# Fitting a helical minibinder to the strands of a DUF306 domain

The site posed a mixed chemical problem. Its strands displayed nonpolar side chains among acidic and basic ones, so a binder had to cover greasy surface while leaving nearby charges a partner or access to water. The target was a DUF306 domain-containing protein from Alphaproteobacteria, and the 87-residue minibinder met it mainly through helices 4 and 5.

Target sequence: MSEPAFLDVRVLALWRDDRTECPLTLDLRIDAHSRRVISHWETFGACDLSGGKCRPFVLRRDGALDFGMCAAEAWRTDLRSVAIKVGERFTVHWNEHDFGVYEIVKVASLGAKS

Starting binder: SVEARARAFLARRLPGISDAEREQFVEVLAQMTDGQFDQFVEATAEWPEEKVLGLVRLMVFLKDEPGFIPDVLDVAKTVQKLIRARQ

Backbone model:
Amino acid sequence: MSEPAFLDVRVLALWRDDRTECPLTLDLRIDAHSRRVISHWETFGACDLSGGKCRPFVLRRDGALDFGMCAAEAWRTDLRSVAIKVGERFTVHWNEHDFGVYEIVKVASLGAKS
Amino acid sequence: SVEARARAFLARRLPGISDAEREQFVEVLAQMTDGQFDQFVEATAEWPEEKVLGLVRLMVFLKDEPGFIPDVLDVAKTVQKLIRARQ
């Protein structure tokens, strides 16, 4: 029996309160049918932080957006619990008290492999 | 040269990529110094193909960002640390 089909996608998500602040790019492996994240390991992304520098991060299995050991903090997200399609929304907690709602505005194919 | 090392790395770790993809990946990997490339190879040594591909795809996305290589190496080391913690 063949393995389920999957897609590698690049997602652009924008913060609903200010679409010019901290755009998120996330590289994800998703089930082709359900469009849910199927990778159970670390994946990668980048965030366009204030000051114009686009910084890479790790999307950890536990939902953390980890910018590395030199970064001041890790953010948290529920992205793994949503279908990856344009218009879908998810949350990002920048700390215990502050969070934002992000909307997926673009999903681009990076290719597929079996 | 780092370019030659990058080509050998890609042939070994990502044999299934297209010629167009390979040239894009060589371009970004060859921006590393020999020391940075050593760190990159060491950090990714035990990664599955999927993770290596994911990281190099991210490097291509960031290729025009000044100073992106140290940041990418930092996240690579973070992932390797997480993988080792599971063992």

All structures and outcomes here were computed predictions, unverified by experiment. Each trial was built on, and compared with, the best design at that point, called the parent.

## The central strands and their rim

Trial 1 made L58Y+G67D+D74S. Binder Leu58 had rested on target Phe44 and Gly45, binder Gly67 had grazed target Lys53, and binder Asp74 had hydrogen-bonded to the target's Met69 backbone. The resulting design was predicted to be a far looser binder than the parent. Tyr58 hydrogen-bonded to the target backbone at Thr25 and Ala46, but binder Phe61 left Ala46 and Ser74 made no hydrogen bond. The larger ring may have crowded its neighbours, though its effect was not isolated.

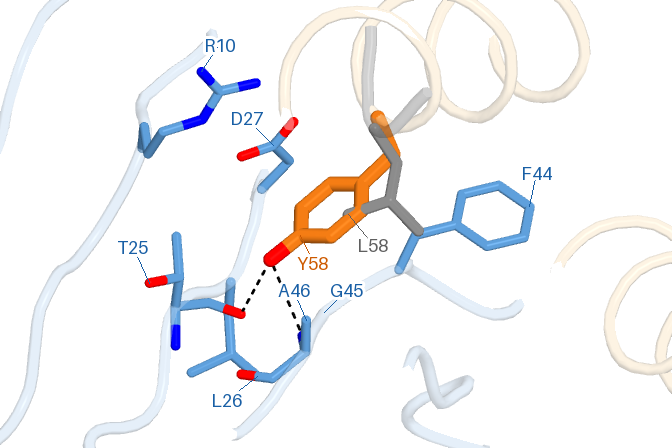
L58Y beside target Thr25, Asp27, Phe44 and Ala46, with the old side chain gray, the new one orange and target residues blue. Dashes in these pictures mark polar contacts in a single prediction; a bond that most other predictions lack is treated as absent in the text.

Trial 2 made F61Q+E65Q+V72L. Binder Phe61 had covered target Arg10, Thr25 and Ala46, while binder Glu65 and Val72 had met target Cys54 and, faintly, Pro56. According to the model, the combination decreased binding. Gln65 kept the backbone hydrogen bond to Cys54, Leu72 stayed peripheral, and Gln61 hydrogen-bonded to Arg10 and Thr25. Those new bonds probably did not repay the lost aromatic packing.

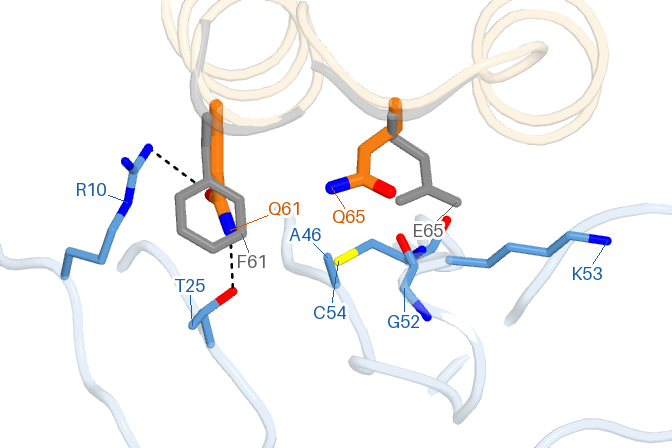
F61Q and E65Q near target Arg10, Thr25, Ala46 and Cys54.

Trial 3 made V75L, at a valine lying against target Pro56, Phe57 and Val58. With leucine, predicted binding came out about equal to the parent's. Leu75 kept these partners and also reached target Phe44, suggesting spare room but little reward for filling it. It was not kept.

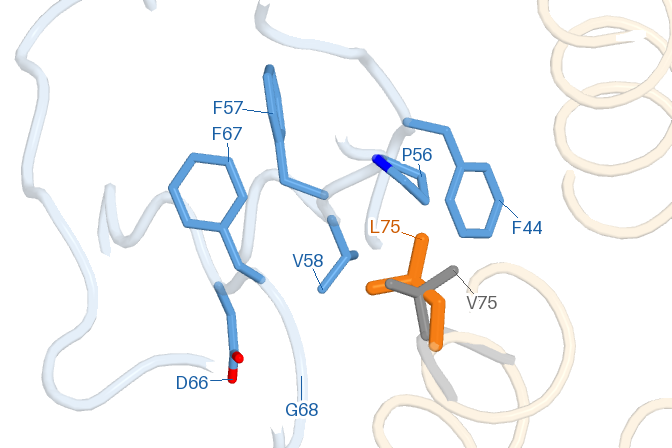
V75L among target Phe44, Pro56, Phe57 and Val58.

Trial 4 made L55N+R57D+T78N. Binder Leu55 had leaned on target Phe44, and binder Thr78 had skimmed target Asp66 and Gly68. Binder Arg57 had formed a salt bridge with target Asp8 and hydrogen bonds with Arg10 and Leu110. The change hurt predicted binding severely, and no reliable bound arrangement emerged. Plausible causes were a carboxylate facing Asp8 and a polar amide against Phe44.

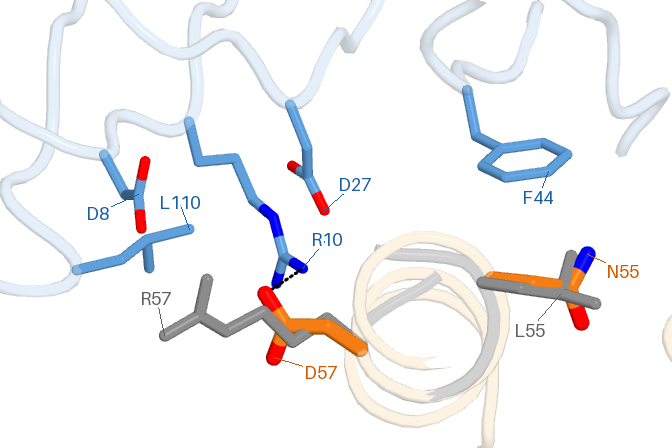
R57D and L55N with target Asp8, Arg10, Phe44 and Leu110.

## Around target Trp41 and Glu42

Trial 5 made R86W, replacing an arginine that had paired with target Glu42 while lying against the like-charged target Arg61. The variant was modelled as a much looser binder than the parent. Trp86 settled on target Phe44 and Val58, and the binder shifted, losing contacts with target Cys54 and Pro56. Trading a salt bridge for a large aromatic ring apparently drew it out of register.

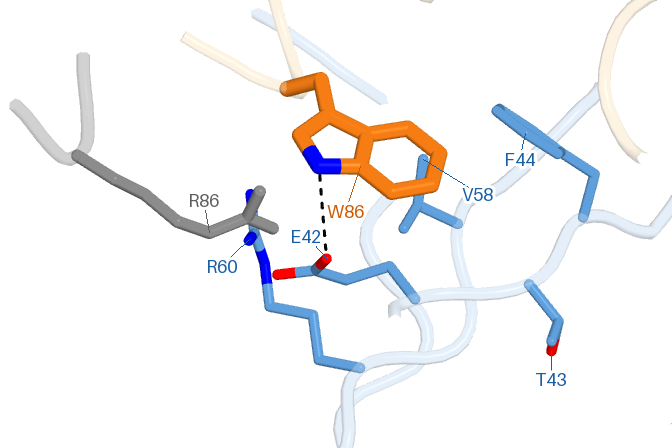
R86W near target Glu42, Phe44 and Val58, with the old binder laid onto the new pose.

Trial 6 made K51Q. Binder Lys51 had lain against target Trp41 and formed a salt bridge with Glu42. According to the model, this substitution increased binding. Gln51 stayed on Trp41 and hydrogen-bonded to both the side chain and backbone of Glu42. An amide can donate and accept hydrogen bonds and is cheaper to desolvate than lysine, which may explain the gain. K51Q was carried forward into the new parent.

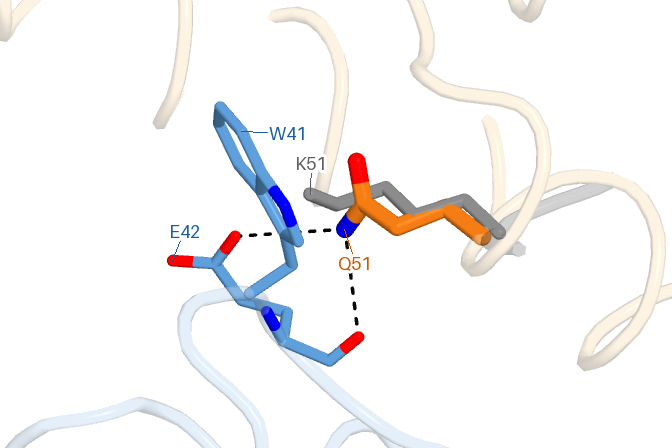
K51Q beside target Trp41 and Glu42.

## The flanking loops and the sheet between them

Trial 7 made E50D+D74L+T78L. Binder Glu50, Asp74 and Thr78 had engaged target Arg29, Met69 and Val58, respectively. With these substitutions, computed binding came out level with the parent's, and none was kept. Asp50 preserved the salt bridge to Arg29, Leu74 gave up the hydrogen bond to Met69, and Leu78 extended to target Asp66 and Gly68. The rim seemed to accept either polar or nonpolar cover.

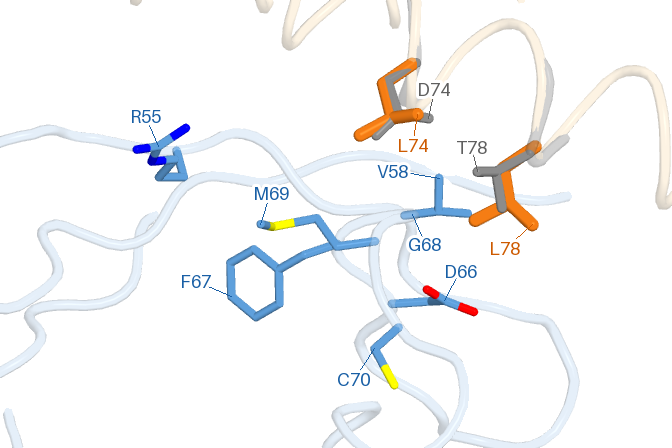
D74L and T78L along target Val58, Asp66, Gly68 and Met69.

Trial 8 made P48F+L58Y+V79R. Binder Pro48 had touched target Trp41, while binder Leu58 and Val79 had shared target Phe44, the valine also meeting target Val58. The change badly hurt predicted binding, and the binder could not be placed with confidence. A bulky tyrosine and a long, charged arginine probably fitted poorly over this nonpolar patch, although Phe48 could have contributed.

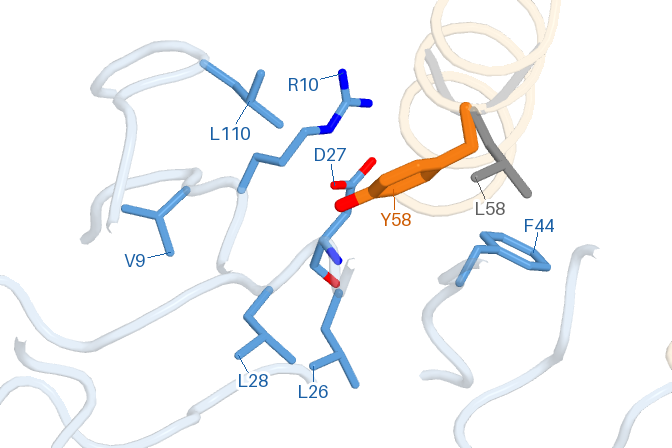
L58Y near target Arg10, Asp27 and Phe44, with the variant laid onto the earlier design's pose.

Trial 9 made F61E+E65Q+T78E. Binder Phe61 had covered target Arg10 and Thr25, with binder Glu65 on target Cys54 and binder Thr78 on target Val58. The result was a far looser predicted binder. Glu61 formed a salt bridge with Arg10 but left Thr25, Gln65 kept its hydrogen bond, and Glu78 approached target Asp66. Repulsion between those last two acids may have compounded the loss of the ring.

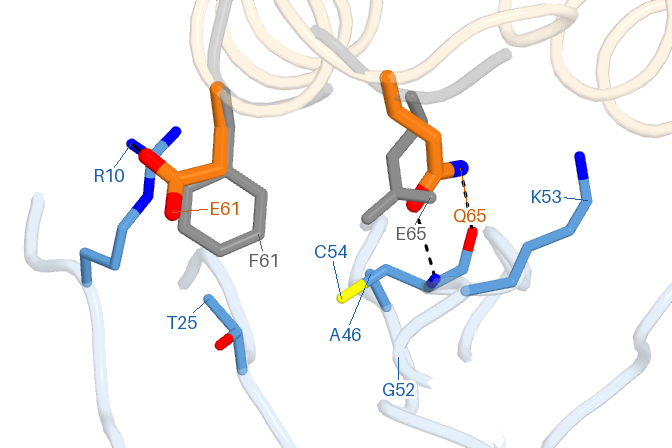
E65Q and F61E near target Arg10, Thr25, Lys53 and Cys54.

## Target Phe44 and its neighbours

Trial 10 made D34Q+L58Q+V72Y. Binder Asp34 had no lasting target contact, Leu58 had spanned target Phe44, Gly45 and Pro56, and binder Val72 had brushed that proline. In the model, the combination left binding essentially unaffected, so the parent stood. Gln58 hydrogen-bonded to target Asp27 and Tyr72 rested on Pro56, while binder Leu62 and Val75 lost some packing. Gains and losses may have cancelled.

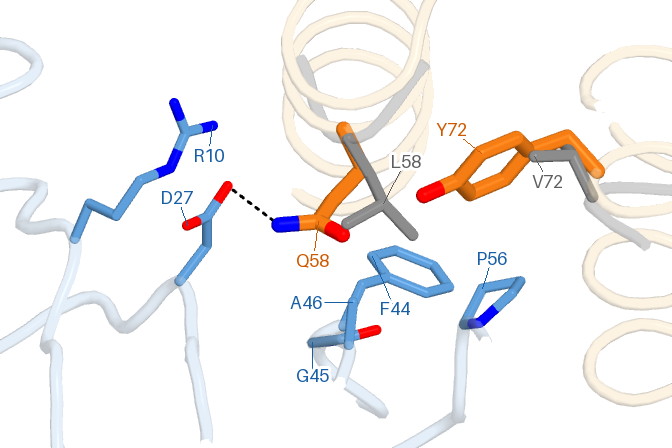
L58Q and V72Y with target Asp27, Phe44, Gly45 and Pro56.

Trial 11 made Q24E+P48R+L58I. Binder Gln24 had made no steady contact, Pro48 had met target Trp41, and binder Leu58 had covered target Phe44, Gly45 and Pro56. With this set, predicted binding came out stronger than the parent's. Arg48 stayed on Trp41, Ile58 exchanged Pro56 for target Asp27, and binder Asp71 gained a salt bridge with target Arg55. The branched isoleucine may have reseated the helices, but no substitution could be credited alone. All three joined K51Q in the new parent.

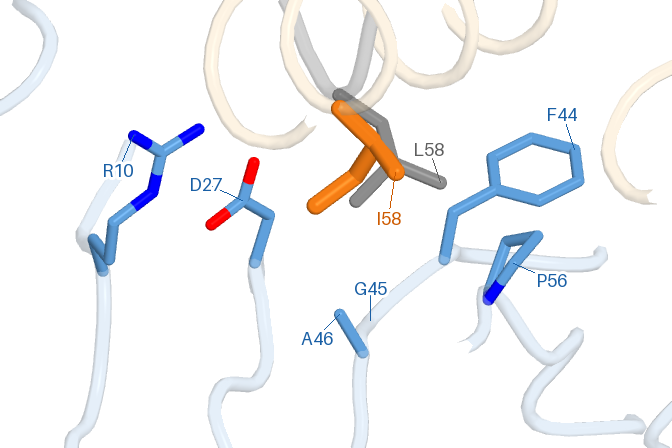
L58I among target Asp27, Phe44, Gly45 and Pro56.

Trial 12 made R48P+G54S+V75N. Binder Arg48 had touched target Trp41, binder Gly54 had grazed target Asp27 and Phe44, and binder Val75 had nestled among target Phe44, Pro56, Phe57 and Val58. The change hurt modelled binding. Pro48 still met Trp41 and Ser54 reached Phe44, while Asn75 left Phe44 and hydrogen-bonded to the Pro56 backbone. An amide in this greasy spot was a likely cost, though losing Arg48 may also have mattered.

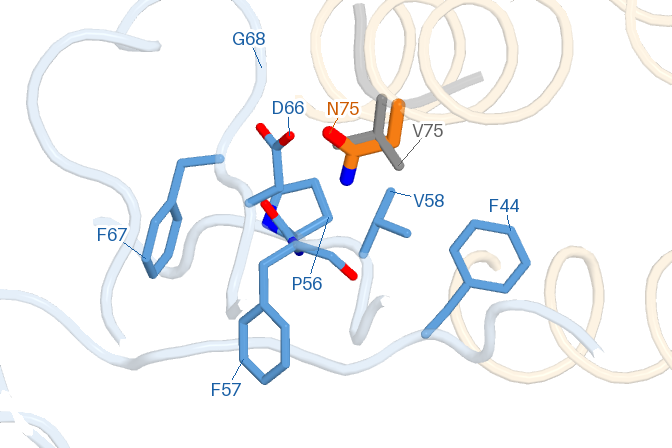
V75N with target Phe44, Pro56, Phe57 and Val58.

Trial 13 made Q51T+R57I+V79K. Binder Gln51 had hydrogen-bonded to target Glu42, binder Arg57 had paired with target Asp8, and binder Val79 had sat against target Glu42, Phe44 and Val58. The variant was predicted to bind far more loosely, with no dependable placement on the target. Removing the salt bridge while pushing a charge into nonpolar surroundings offered a reasonable explanation.

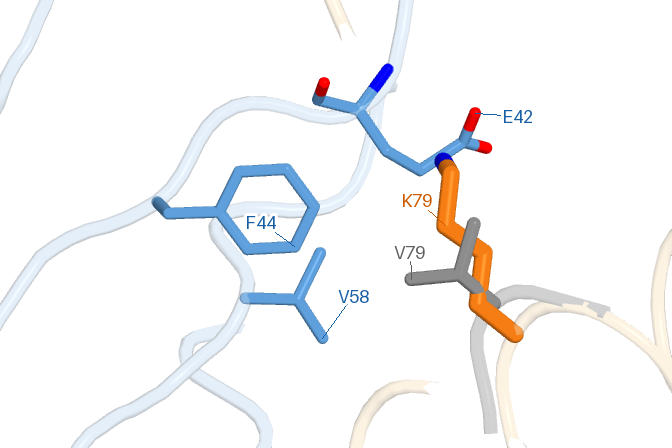
V79K near target Glu42, Phe44 and Val58, with the variant laid onto the earlier design's pose.

## The target-facing sides of helices 5 and 4

Trial 14 made D71E, at an aspartate that had bridged target Lys53 and Arg55 and touched Pro56. According to the model, binding was about unchanged, and the parent was retained. Glu71 kept both salt bridges, suggesting that these flexible partners could accommodate either length of acid.

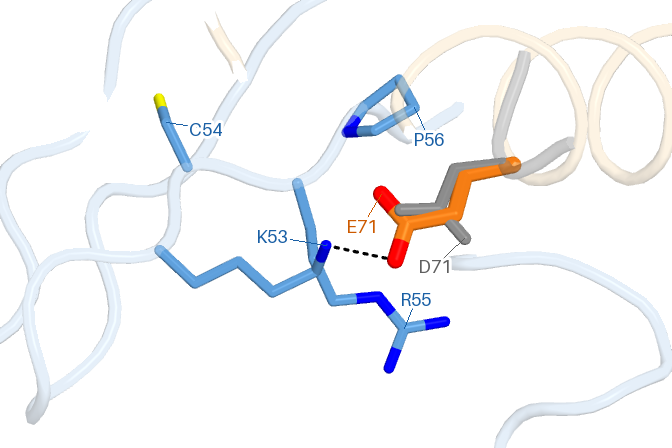
D71E beside target Lys53, Arg55 and Pro56.

Trial 15 made D74L alone. Binder Asp74 had lain against target Gly68 and Met69, hydrogen-bonding to the backbone of Met69 and Cys70. With leucine, expected binding came out close to the parent's. Leu74 touched only Gly68, so the exposed hydrogen bonds had perhaps offered little advantage over water. The parent kept its aspartate.

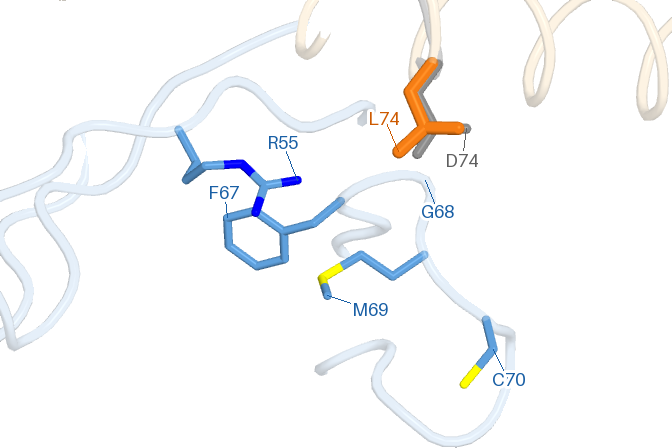
D74L beside target Gly68, Met69 and Cys70.

Trial 16 made I58P, where isoleucine had covered target Asp27, Phe44 and Gly45. The change greatly hurt predicted binding. Pro58 scarcely reached the target, and binder Arg48, Glu50 and Gln51 lost interactions with target Trp41, Arg29 and Glu42, respectively. Proline lacks a backbone amide hydrogen and probably distorted helix 4.

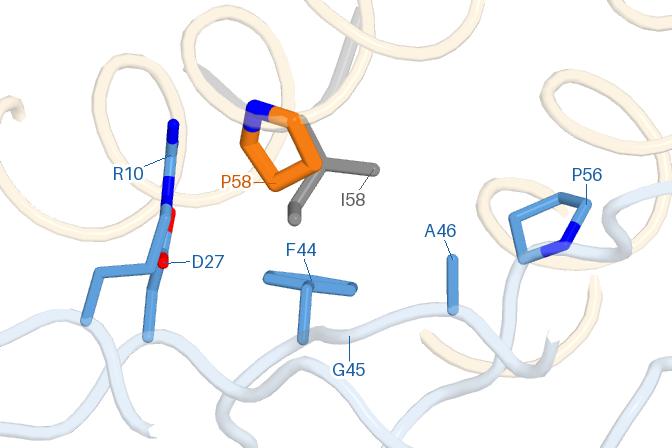
I58P near target Arg10, Asp27, Phe44 and Gly45.

## The whole interface

The best design came from trial 11 and carried Q24E+P48R+K51Q+L58I. It was predicted to bind far better than the starting binder, through a confidently modelled interface.

Final binder: SVEARARAFLARRLPGISDAEREEFVEVLAQMTDGQFDQFVEATAEWREEQVLGLVRIMVFLKDEPGFIPDVLDVAKTVQKLIRARQ

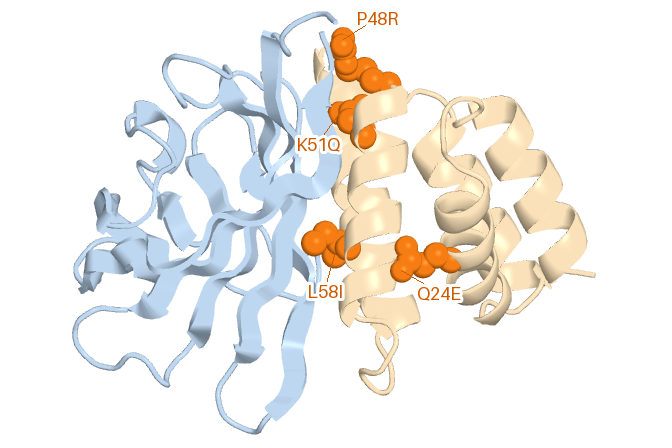
The final complex, with the target pale blue, the binder pale orange and side chains that differ from the start as orange spheres.

The predictions favored a largely nonpolar centre, with binder Trp47, Leu55, Ile58, Val75 and Val79 gathered around target Phe44, and binder Phe61 over target Arg10 and Thr25. Binder position 75 accepted valine or leucine. Position 58 appeared to suit a medium-sized side chain, including glutamine in one combination.

Around that centre, they favored glutamine at binder position 51 for target Glu42, the only gain traced to a single substitution. They also favored complementary charges: arginines at binder positions 57 and 86 for target Asp8 and Glu42, and acids at binder positions 50 and 71 for target Arg29 and the Lys53 and Arg55 pair. Binder positions 74 and 78 tolerated leucine.

The clearest things to avoid in the binder were proline at 58 and tryptophan at 86. On the weaker evidence of combined substitutions, the predictions also disfavored tyrosine at 58, polar residues at 55, 61 or 75, loss of Arg57, an acid at 78 and a positive charge at 79.